The target is an ASCH domain-containing protein from Ponticaulis sp.

Target sequence: MAPAKPVRGTFLTLSPAIQALPKWPFGDSHELQERLAALIVAGVKKATCSAKAQNLWSEPGERGLVVINDDHPVAVIEIETATHTRYCDVTAEQAALEGEGDLSLAFWRDAHKAYFSRVADFSSDMEVVFETFRLVEILDADFAETAQYHVALERAETVVGA

Starting minibinder sequence: MTLRRRLSRREREEFDRRFEQAQEQFREDLRRAREQAENPEEFEEFKRQILRRFRTAILRLIREIRELRRQQ

Backbone model:
Amino acid sequence: MAPAKPVRGTFLTLSPAIQALPKWPFGDSHELQERLAALIVAGVKKATCSAKAQNLWSEPGERGLVVINDDHPVAVIEIETATHTRYCDVTAEQAALEGEGDLSLAFWRDAHKAYFSRVADFSSDMEVVFETFRLVEILDADFAETAQYHVALERAETVVGA
Amino acid sequence: MTLRRRLSRREREEFDRRFEQAQEQFREDLRRAREQAENPEEFEEFKRQILRRFRTAILRLIREIRELRRQQ
């Protein structure tokens, strides 16, 4: 008999320390949180960018819980790098790591201009922190099973643009 | 307390089929819109309609999977 690889190890071995990790919602709405968390769990989103003034960035080596609905953890990630730069200086390579839209810099710029206009004082030369991270563990296997549908939506949305 | 419910093989195969069908329909609709649009404005309107239908189909799949896993 070839044993199936169950998900019990990821849930059943969660330590109190993992459960106490800081909760990191990605985005400013429940819809965006679910969308971006799905990209992370699917392995296509490996970076995030925040306005420096928001003071939301973390040091390399720090771990946090990717959450949806503000408080439901679906994964653990670990910050690998944190680069202080400007919105206008984010590169196409960096934009692709965020995994959003069609992975293009143009899409990234439109999406982040809209986002930073909602949560900060947008300007092209505003300071941002660009962070890369790795997926350490999936905590919600049911959420992970639908992640591929969110990736398909994400790519399709570029057909019309913003 | 609810134990985890997994989709049966038949259920999984059916959702996979519907997902692939939706993606095929999306690609085919875009191909037809590109051939049939008479100007750029009409093409953009076709694309908006096609995206709306695709989004509706995919979000329905997500809702149905969540309902099945929650009910059993």

Every structure and every effect on binding described here is computed, and none has been measured.

The first mutant changes the binder with I58H and L59I, and predicted binding is greatly reduced. Both positions lie in the binder's second helix, where I58 rests against target Y149 and L153, and L59 against target L153. The mutant has no reliable modelled placement, so its contacts cannot be read. A polar histidine is plausibly a poor match for this hydrophobic surface, though L59I may contribute too. The starting design remains the running best.

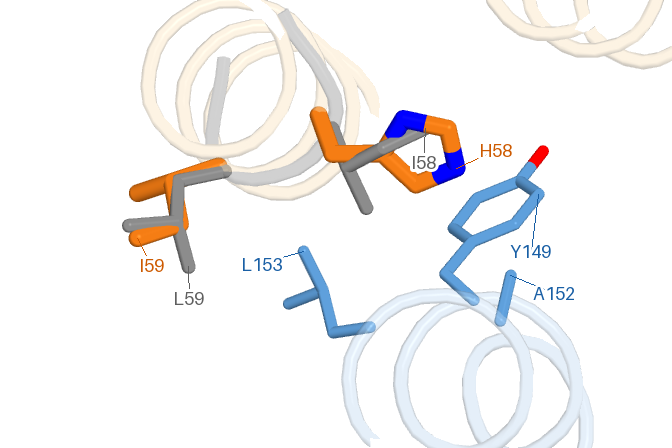
I58H and L59I, laid onto the earlier design's pose near target Y149, A152 and L153, with old side chains gray, new ones orange and target residues blue. Only one of the repeated predictions is pictured each time, with dashes for its possible hydrogen bonds; the discussion ignores those that don't recur across predictions.

Combining R6F, F15M, K47M and R55Y also reduces predicted binding sharply. In the running best, binder R6 has no steady partner and F15 only grazes target Y149. Binder K47, however, hydrogen-bonds to the backbone of target V159, and R55 forms salt bridges with target E31 and E157. Methionine cannot donate that hydrogen bond and tyrosine has no positive charge, which may explain the loss, but the mutant's pose is too uncertain to check.

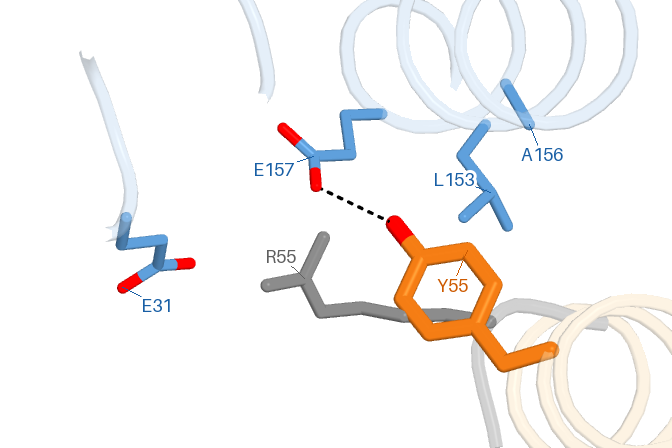
R55Y with target E31, L153, A156 and E157.

With R34E, E44Y, R48Q and I65Q, predicted binding is improved. Binder I65, in the second helix, packs against target T146 and Y149, whereas Q65 hydrogen-bonds to Y149, an amide being a natural partner for tyrosine. Binder E34 and Y44 have no steady target contact, and Q48 only brushes target V160, on which R48 had rested. Meanwhile, binder K47 moves from target V159 to V160, giving up its backbone hydrogen bond. The new bond from Q65 is an appealing explanation, but no mutation is tested alone. All four are carried forward in the new running best.

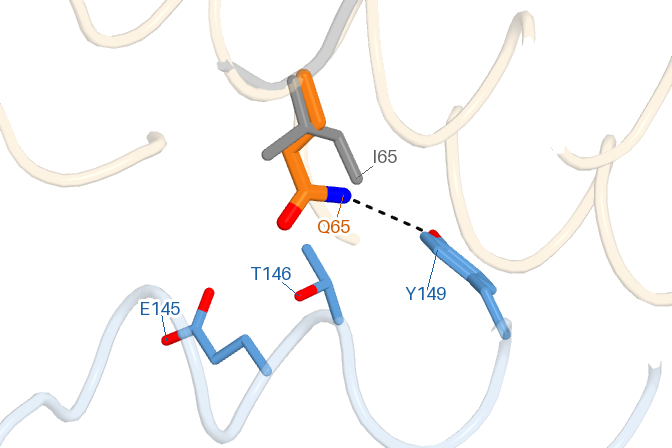
I65Q, with the old binder laid onto the new pose, beside target E145, T146 and Y149.

L3Y and R69K leave predicted binding essentially unchanged. In the binder's opening loop, L3 lies against target R8, while Y3 just reaches target V7. In the second helix, K69 keeps the salt bridges that R69 makes with target D142 and E145, although it loses a hydrogen bond to the D142 backbone. This suggests that positive charge matters more here than the particular shape of arginine. Neither mutation is kept.

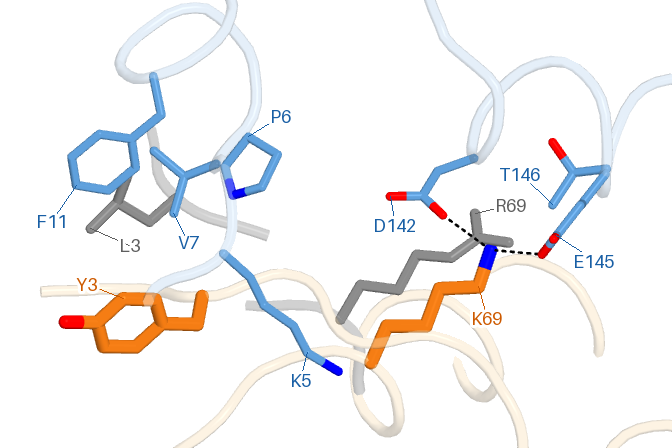
R69K and L3Y, with target residues including V7, F11, D142 and E145.

Predicted binding is reduced by L3F with F54V. Binder F54 spreads its ring across target A152, L153 and A156, where the small alanines leave room for a large side chain. The shorter V54 hardly reaches L153 and A156, and binder F3 loses the contact with target R8. Since another aromatic residue at position 3 was tolerated, the missing bulk at 54 is the likelier cause.

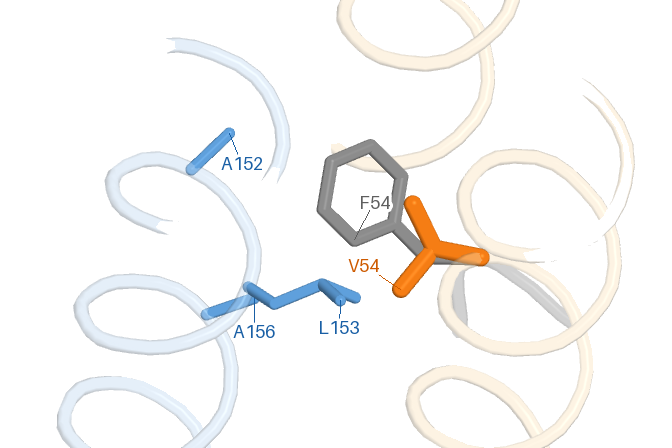
F54V with target A152, L153 and A156.

The mutant carrying E14F and R70H shows improved predicted binding. Position 14 is in the binder's first helix and position 70 in its second, and neither holds a steady target contact before or after the change. The contacts therefore do not explain the gain. Both mutations join the earlier four in the running best.

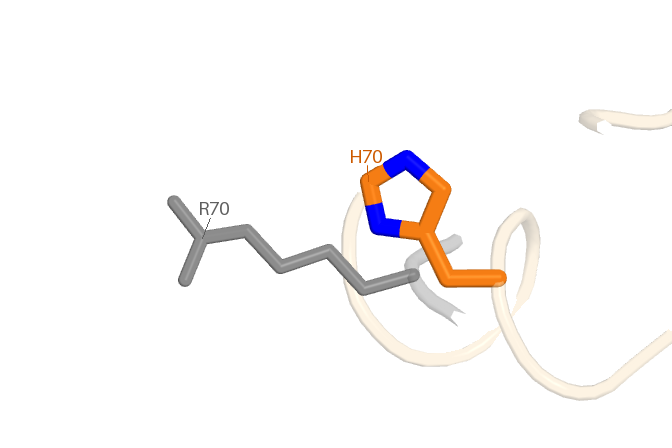
R70H, with no target residue close enough to be drawn.

R4Q, F15M, F19M and F26M together bring a large reduction in predicted binding. Binder R4 packs against target T10 and forms a salt bridge with D142, which neutral Q4 scarcely touches. Along the binder's first helix, M19 keeps target Q148 and Y149 but loses A152, and M26 keeps target A156 but loses V160. M15, like F15, only skims target Y149. Flexible methionines seem to cover the target helix less fully than phenylalanine rings, and new polar contacts from binder Q65 and R66 do not make up the difference.

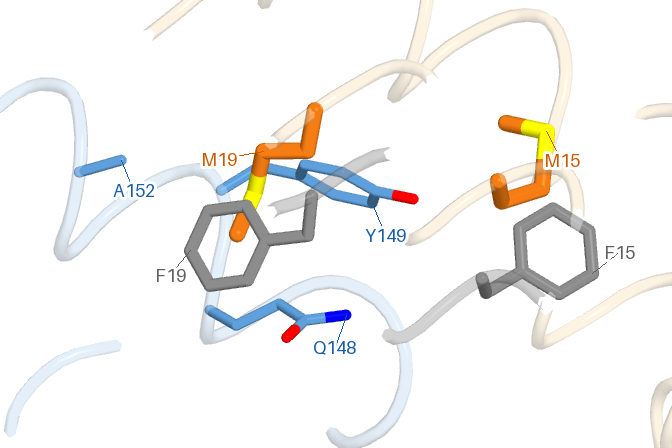
F19M and F15M with target Q148, Y149 and A152.

For R9P with I58L, predicted binding is reduced. Binder L58 packs against target Y149 and L153 just as I58 does, and position 9 has no steady target contact with either side chain, so the contacts offer no clear cause. Proline might disturb the start of the binder's first helix, or leucine might fit subtly less well.

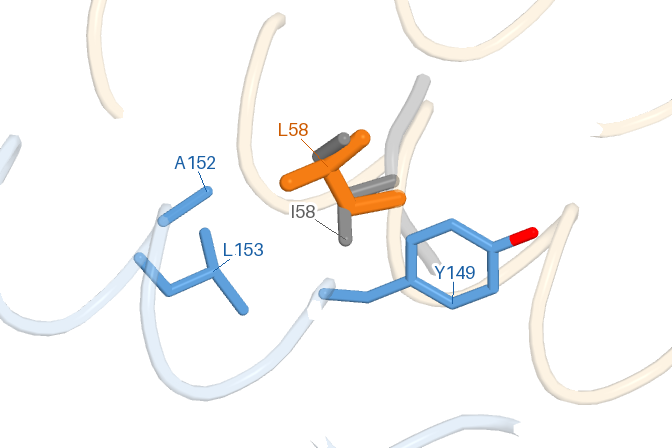
I58L with target Y149, A152 and L153.

Introducing L7Y and I62T greatly reduces predicted binding. In the binder's loop, Y7 lies against target E145, which L7 hardly reaches. In the second helix, I62 packs against target Y149 and H150, while the smaller, more polar T62 touches T146 instead. Losing hydrophobic cover over those aromatic rings is a reasonable explanation, although the bulky Y7 could share responsibility.

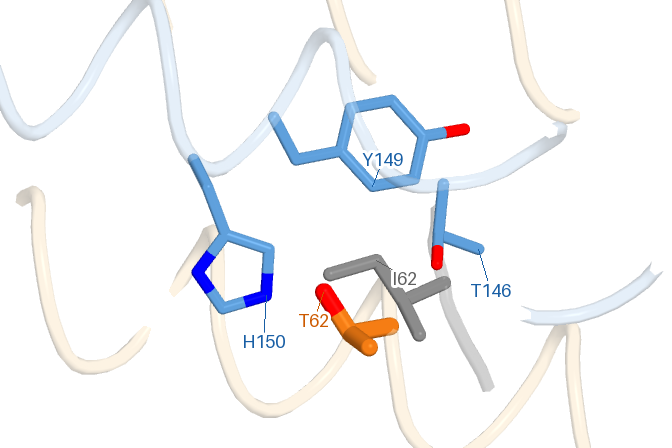
I62T with target T146, Y149 and H150.

Predicted binding is about the same after T2G and L3E. Neither of these binder loop positions has a steady partner in the running best. G2 now grazes target G9, and E3 forms a salt bridge with target R8. An exposed charge pair on a flexible chain end may be worth little, because water competes for both charges. The running best stays as it is.

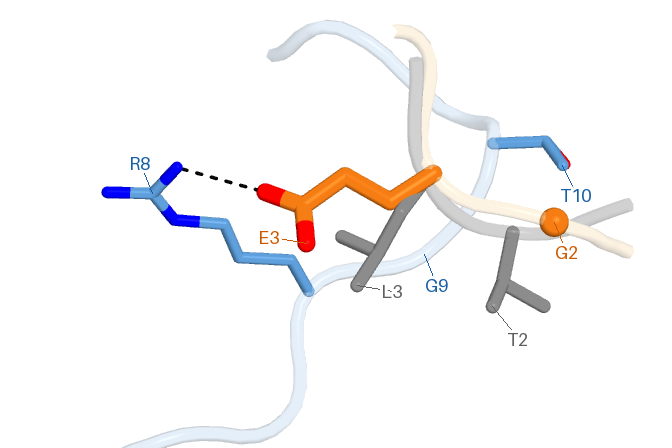
L3E and T2G with target R8, G9 and T10.

Q21E paired with R69A reduces predicted binding. Binder position 21, in the first helix, has no steady target contact in either form. A69 is too short and lacks the charge to keep R69's salt bridges with target D142 and E145, and binder R4 picking up E145 does not rescue the mutant. Taken with the tolerated R69K, this points to a need for positive charge at 69.

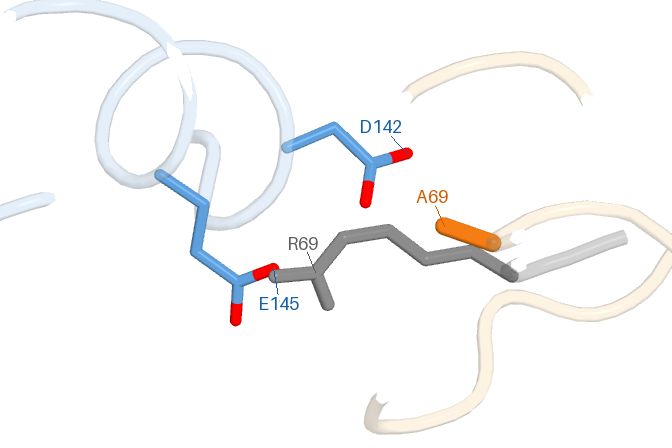
R69A with target D142 and E145.

A mutant with R12K, Q23S, K47L and Q65Y has strongly reduced predicted binding. Binder K12 fails to keep R12's salt bridge with target E145, and S23 loses a faint touch on target A152. Binder Y65 trades the hydrogen bond to target Y149 for packing against D142, E145 and T146. Binder L47 covers target V159 and V160, but F26 comes away from V160. The added packing seems a poor exchange for the lost polar interactions, though the effects cannot be separated.

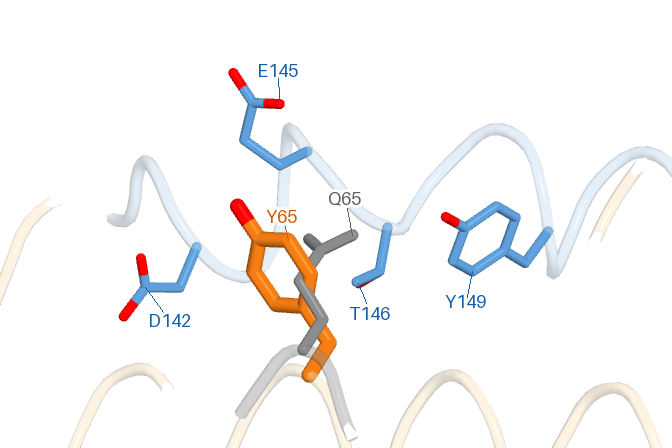
Q65Y with target D142, E145, T146 and Y149.

With R4P and I58L, predicted binding is effectively unchanged. Binder P4 gives up the salt bridge to target D142 and only brushes G9 and D142, while binder H70 gains a hydrogen bond to D142. L58 again packs against target Y149 and L153. R4 thus appears dispensable, at least with this compensation, and leucine appears acceptable at 58, making R9P the likelier source of the earlier loss. Neither mutation is carried forward.

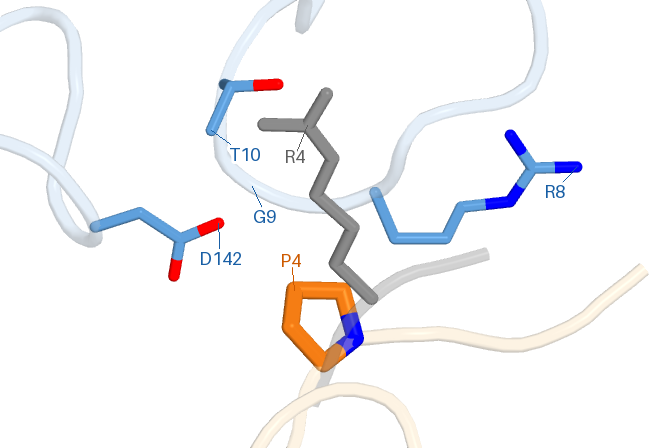
R4P with target R8, G9, T10 and D142.

Predicted binding is reduced steeply by F19I, F54I, R55Y and L61A, and the mutant cannot be placed reliably on the target. In the running best, binder F19 and F54 cover the target surface from Q148 to A156, L61 rests on target Y149, and R55 pairs with target E157. The mutations shrink three hydrophobic side chains and remove a charge, any of which could matter. Both mutants containing R55Y fare badly, but neither isolates it.

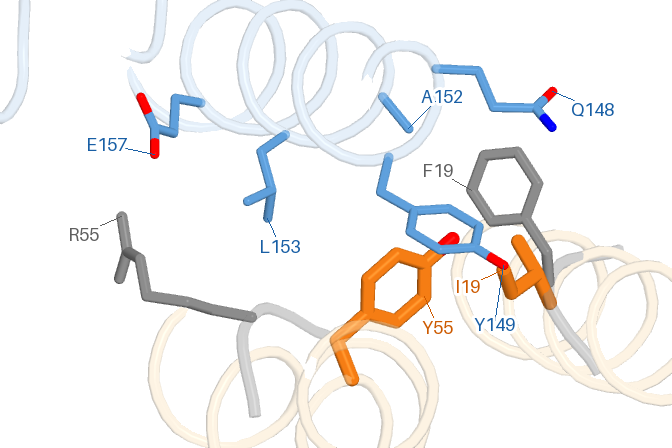
F19I and R55Y, laid onto the earlier design's pose, with target Q148, Y149, A152, L153 and E157.

F15L and D16F, neighbours in the binder's first helix, give reduced predicted binding. L15 grazes target Y149 much as F15 does, and F16 packs against target Q148, which D16 hardly touches. Elsewhere, binder R4 loses its salt bridge with target D142 and Q65 its hydrogen bond to Y149. The new ring may nudge the binder out of its preferred position, although the smaller side chain at 15 could also be involved.

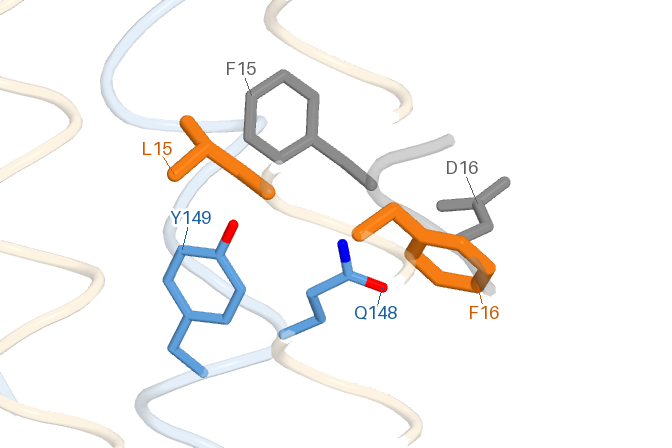
D16F and F15L with target Q148 and Y149.

The combination of I58W and L61Q reduces predicted binding by a wide margin. Binder W58 looks well connected, packing against target Y149, A152 and L153 and hydrogen-bonding to the Y149 backbone. Yet Q61 loses L61's contact with Y149, binder F19 comes off target Q148 and A152, and binder L51 comes off A156. The large indole probably crowds its neighbours, while glutamine removes hydrophobic support. One residue can gain contacts while the interface as a whole suffers.

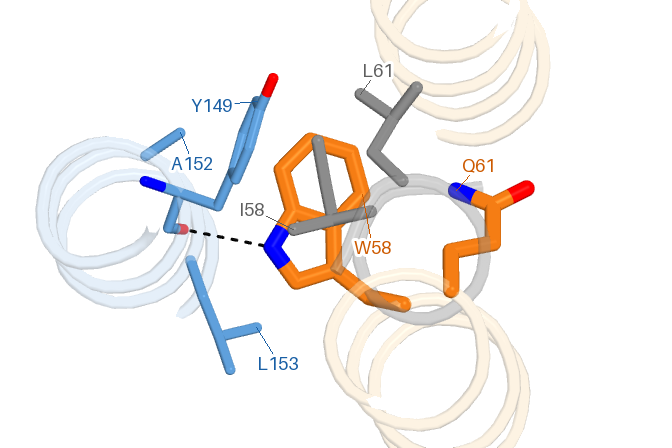
I58W and L61Q with target Y149, A152 and L153.

With T2V, L7V, F19I and F26Y, predicted binding is again greatly reduced, and no dependable pose emerges. Binder T2 and L7 have little contact to lose, so suspicion falls on the first helix. Isoleucine lacks the broad ring that F19 lays against target Q148, Y149 and A152, and Y26 adds a hydroxyl where F26 meets the nonpolar target residues A156 and V160. Either could be responsible.

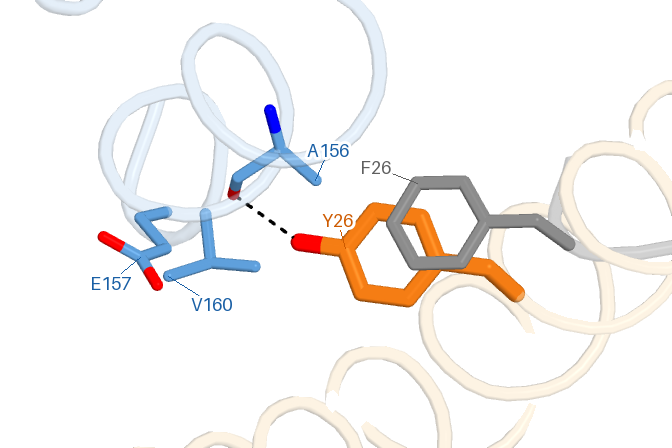
F26Y with target A156, E157 and V160.

The best design overall carries E14F, R34E, E44Y, R48Q, I65Q and R70H. Its predicted binding is improved over the start, and its interface is modelled with confidence.

Final sequence: MTLRRRLSRREREFFDRRFEQAQEQFREDLRRAEEQAENPEEFYEFKQQILRRFRTAILRLIREQRELRHQQ

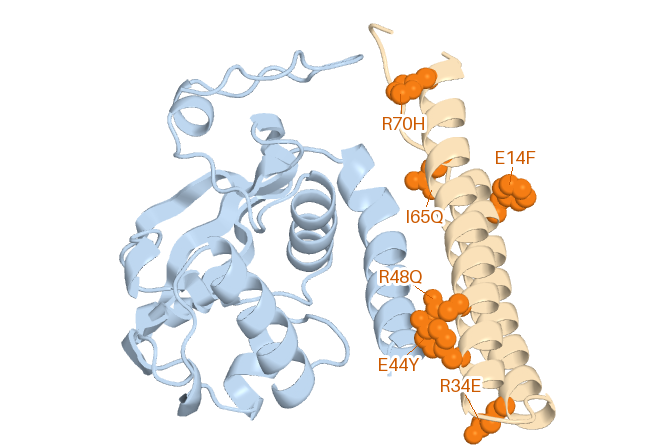
The whole final complex, with the target pale blue, the binder pale orange and side chains that differ from the start as orange spheres.

The predictions favor a binder whose two helices cover the target's C-terminal helix, especially Y149, A152, L153, A156 and V160. Binder positions 19, 26 and 54 do best as phenylalanine, with aliphatic residues at 51, 58, 61 and 62 completing the hydrophobic surface. Position 58 appears to accept isoleucine or leucine, whereas mutants with histidine or tryptophan there fare poorly.

Around this core, the predictions favor arginine or lysine at binder position 69 facing target D142 and E145, arginine at 12 facing E145, arginine at 55 facing E157, and glutamine at 65 hydrogen-bonding to Y149. Positions 2 to 4 of the binder's opening loop seem comparatively permissive. The changes to avoid are shrinking the core side chains, making them polar, overfilling position 58, removing the positive charge at 55 or 69, and possibly placing proline at position 9. Because every mutant combines mutations, these preferences are inferences about predicted binding.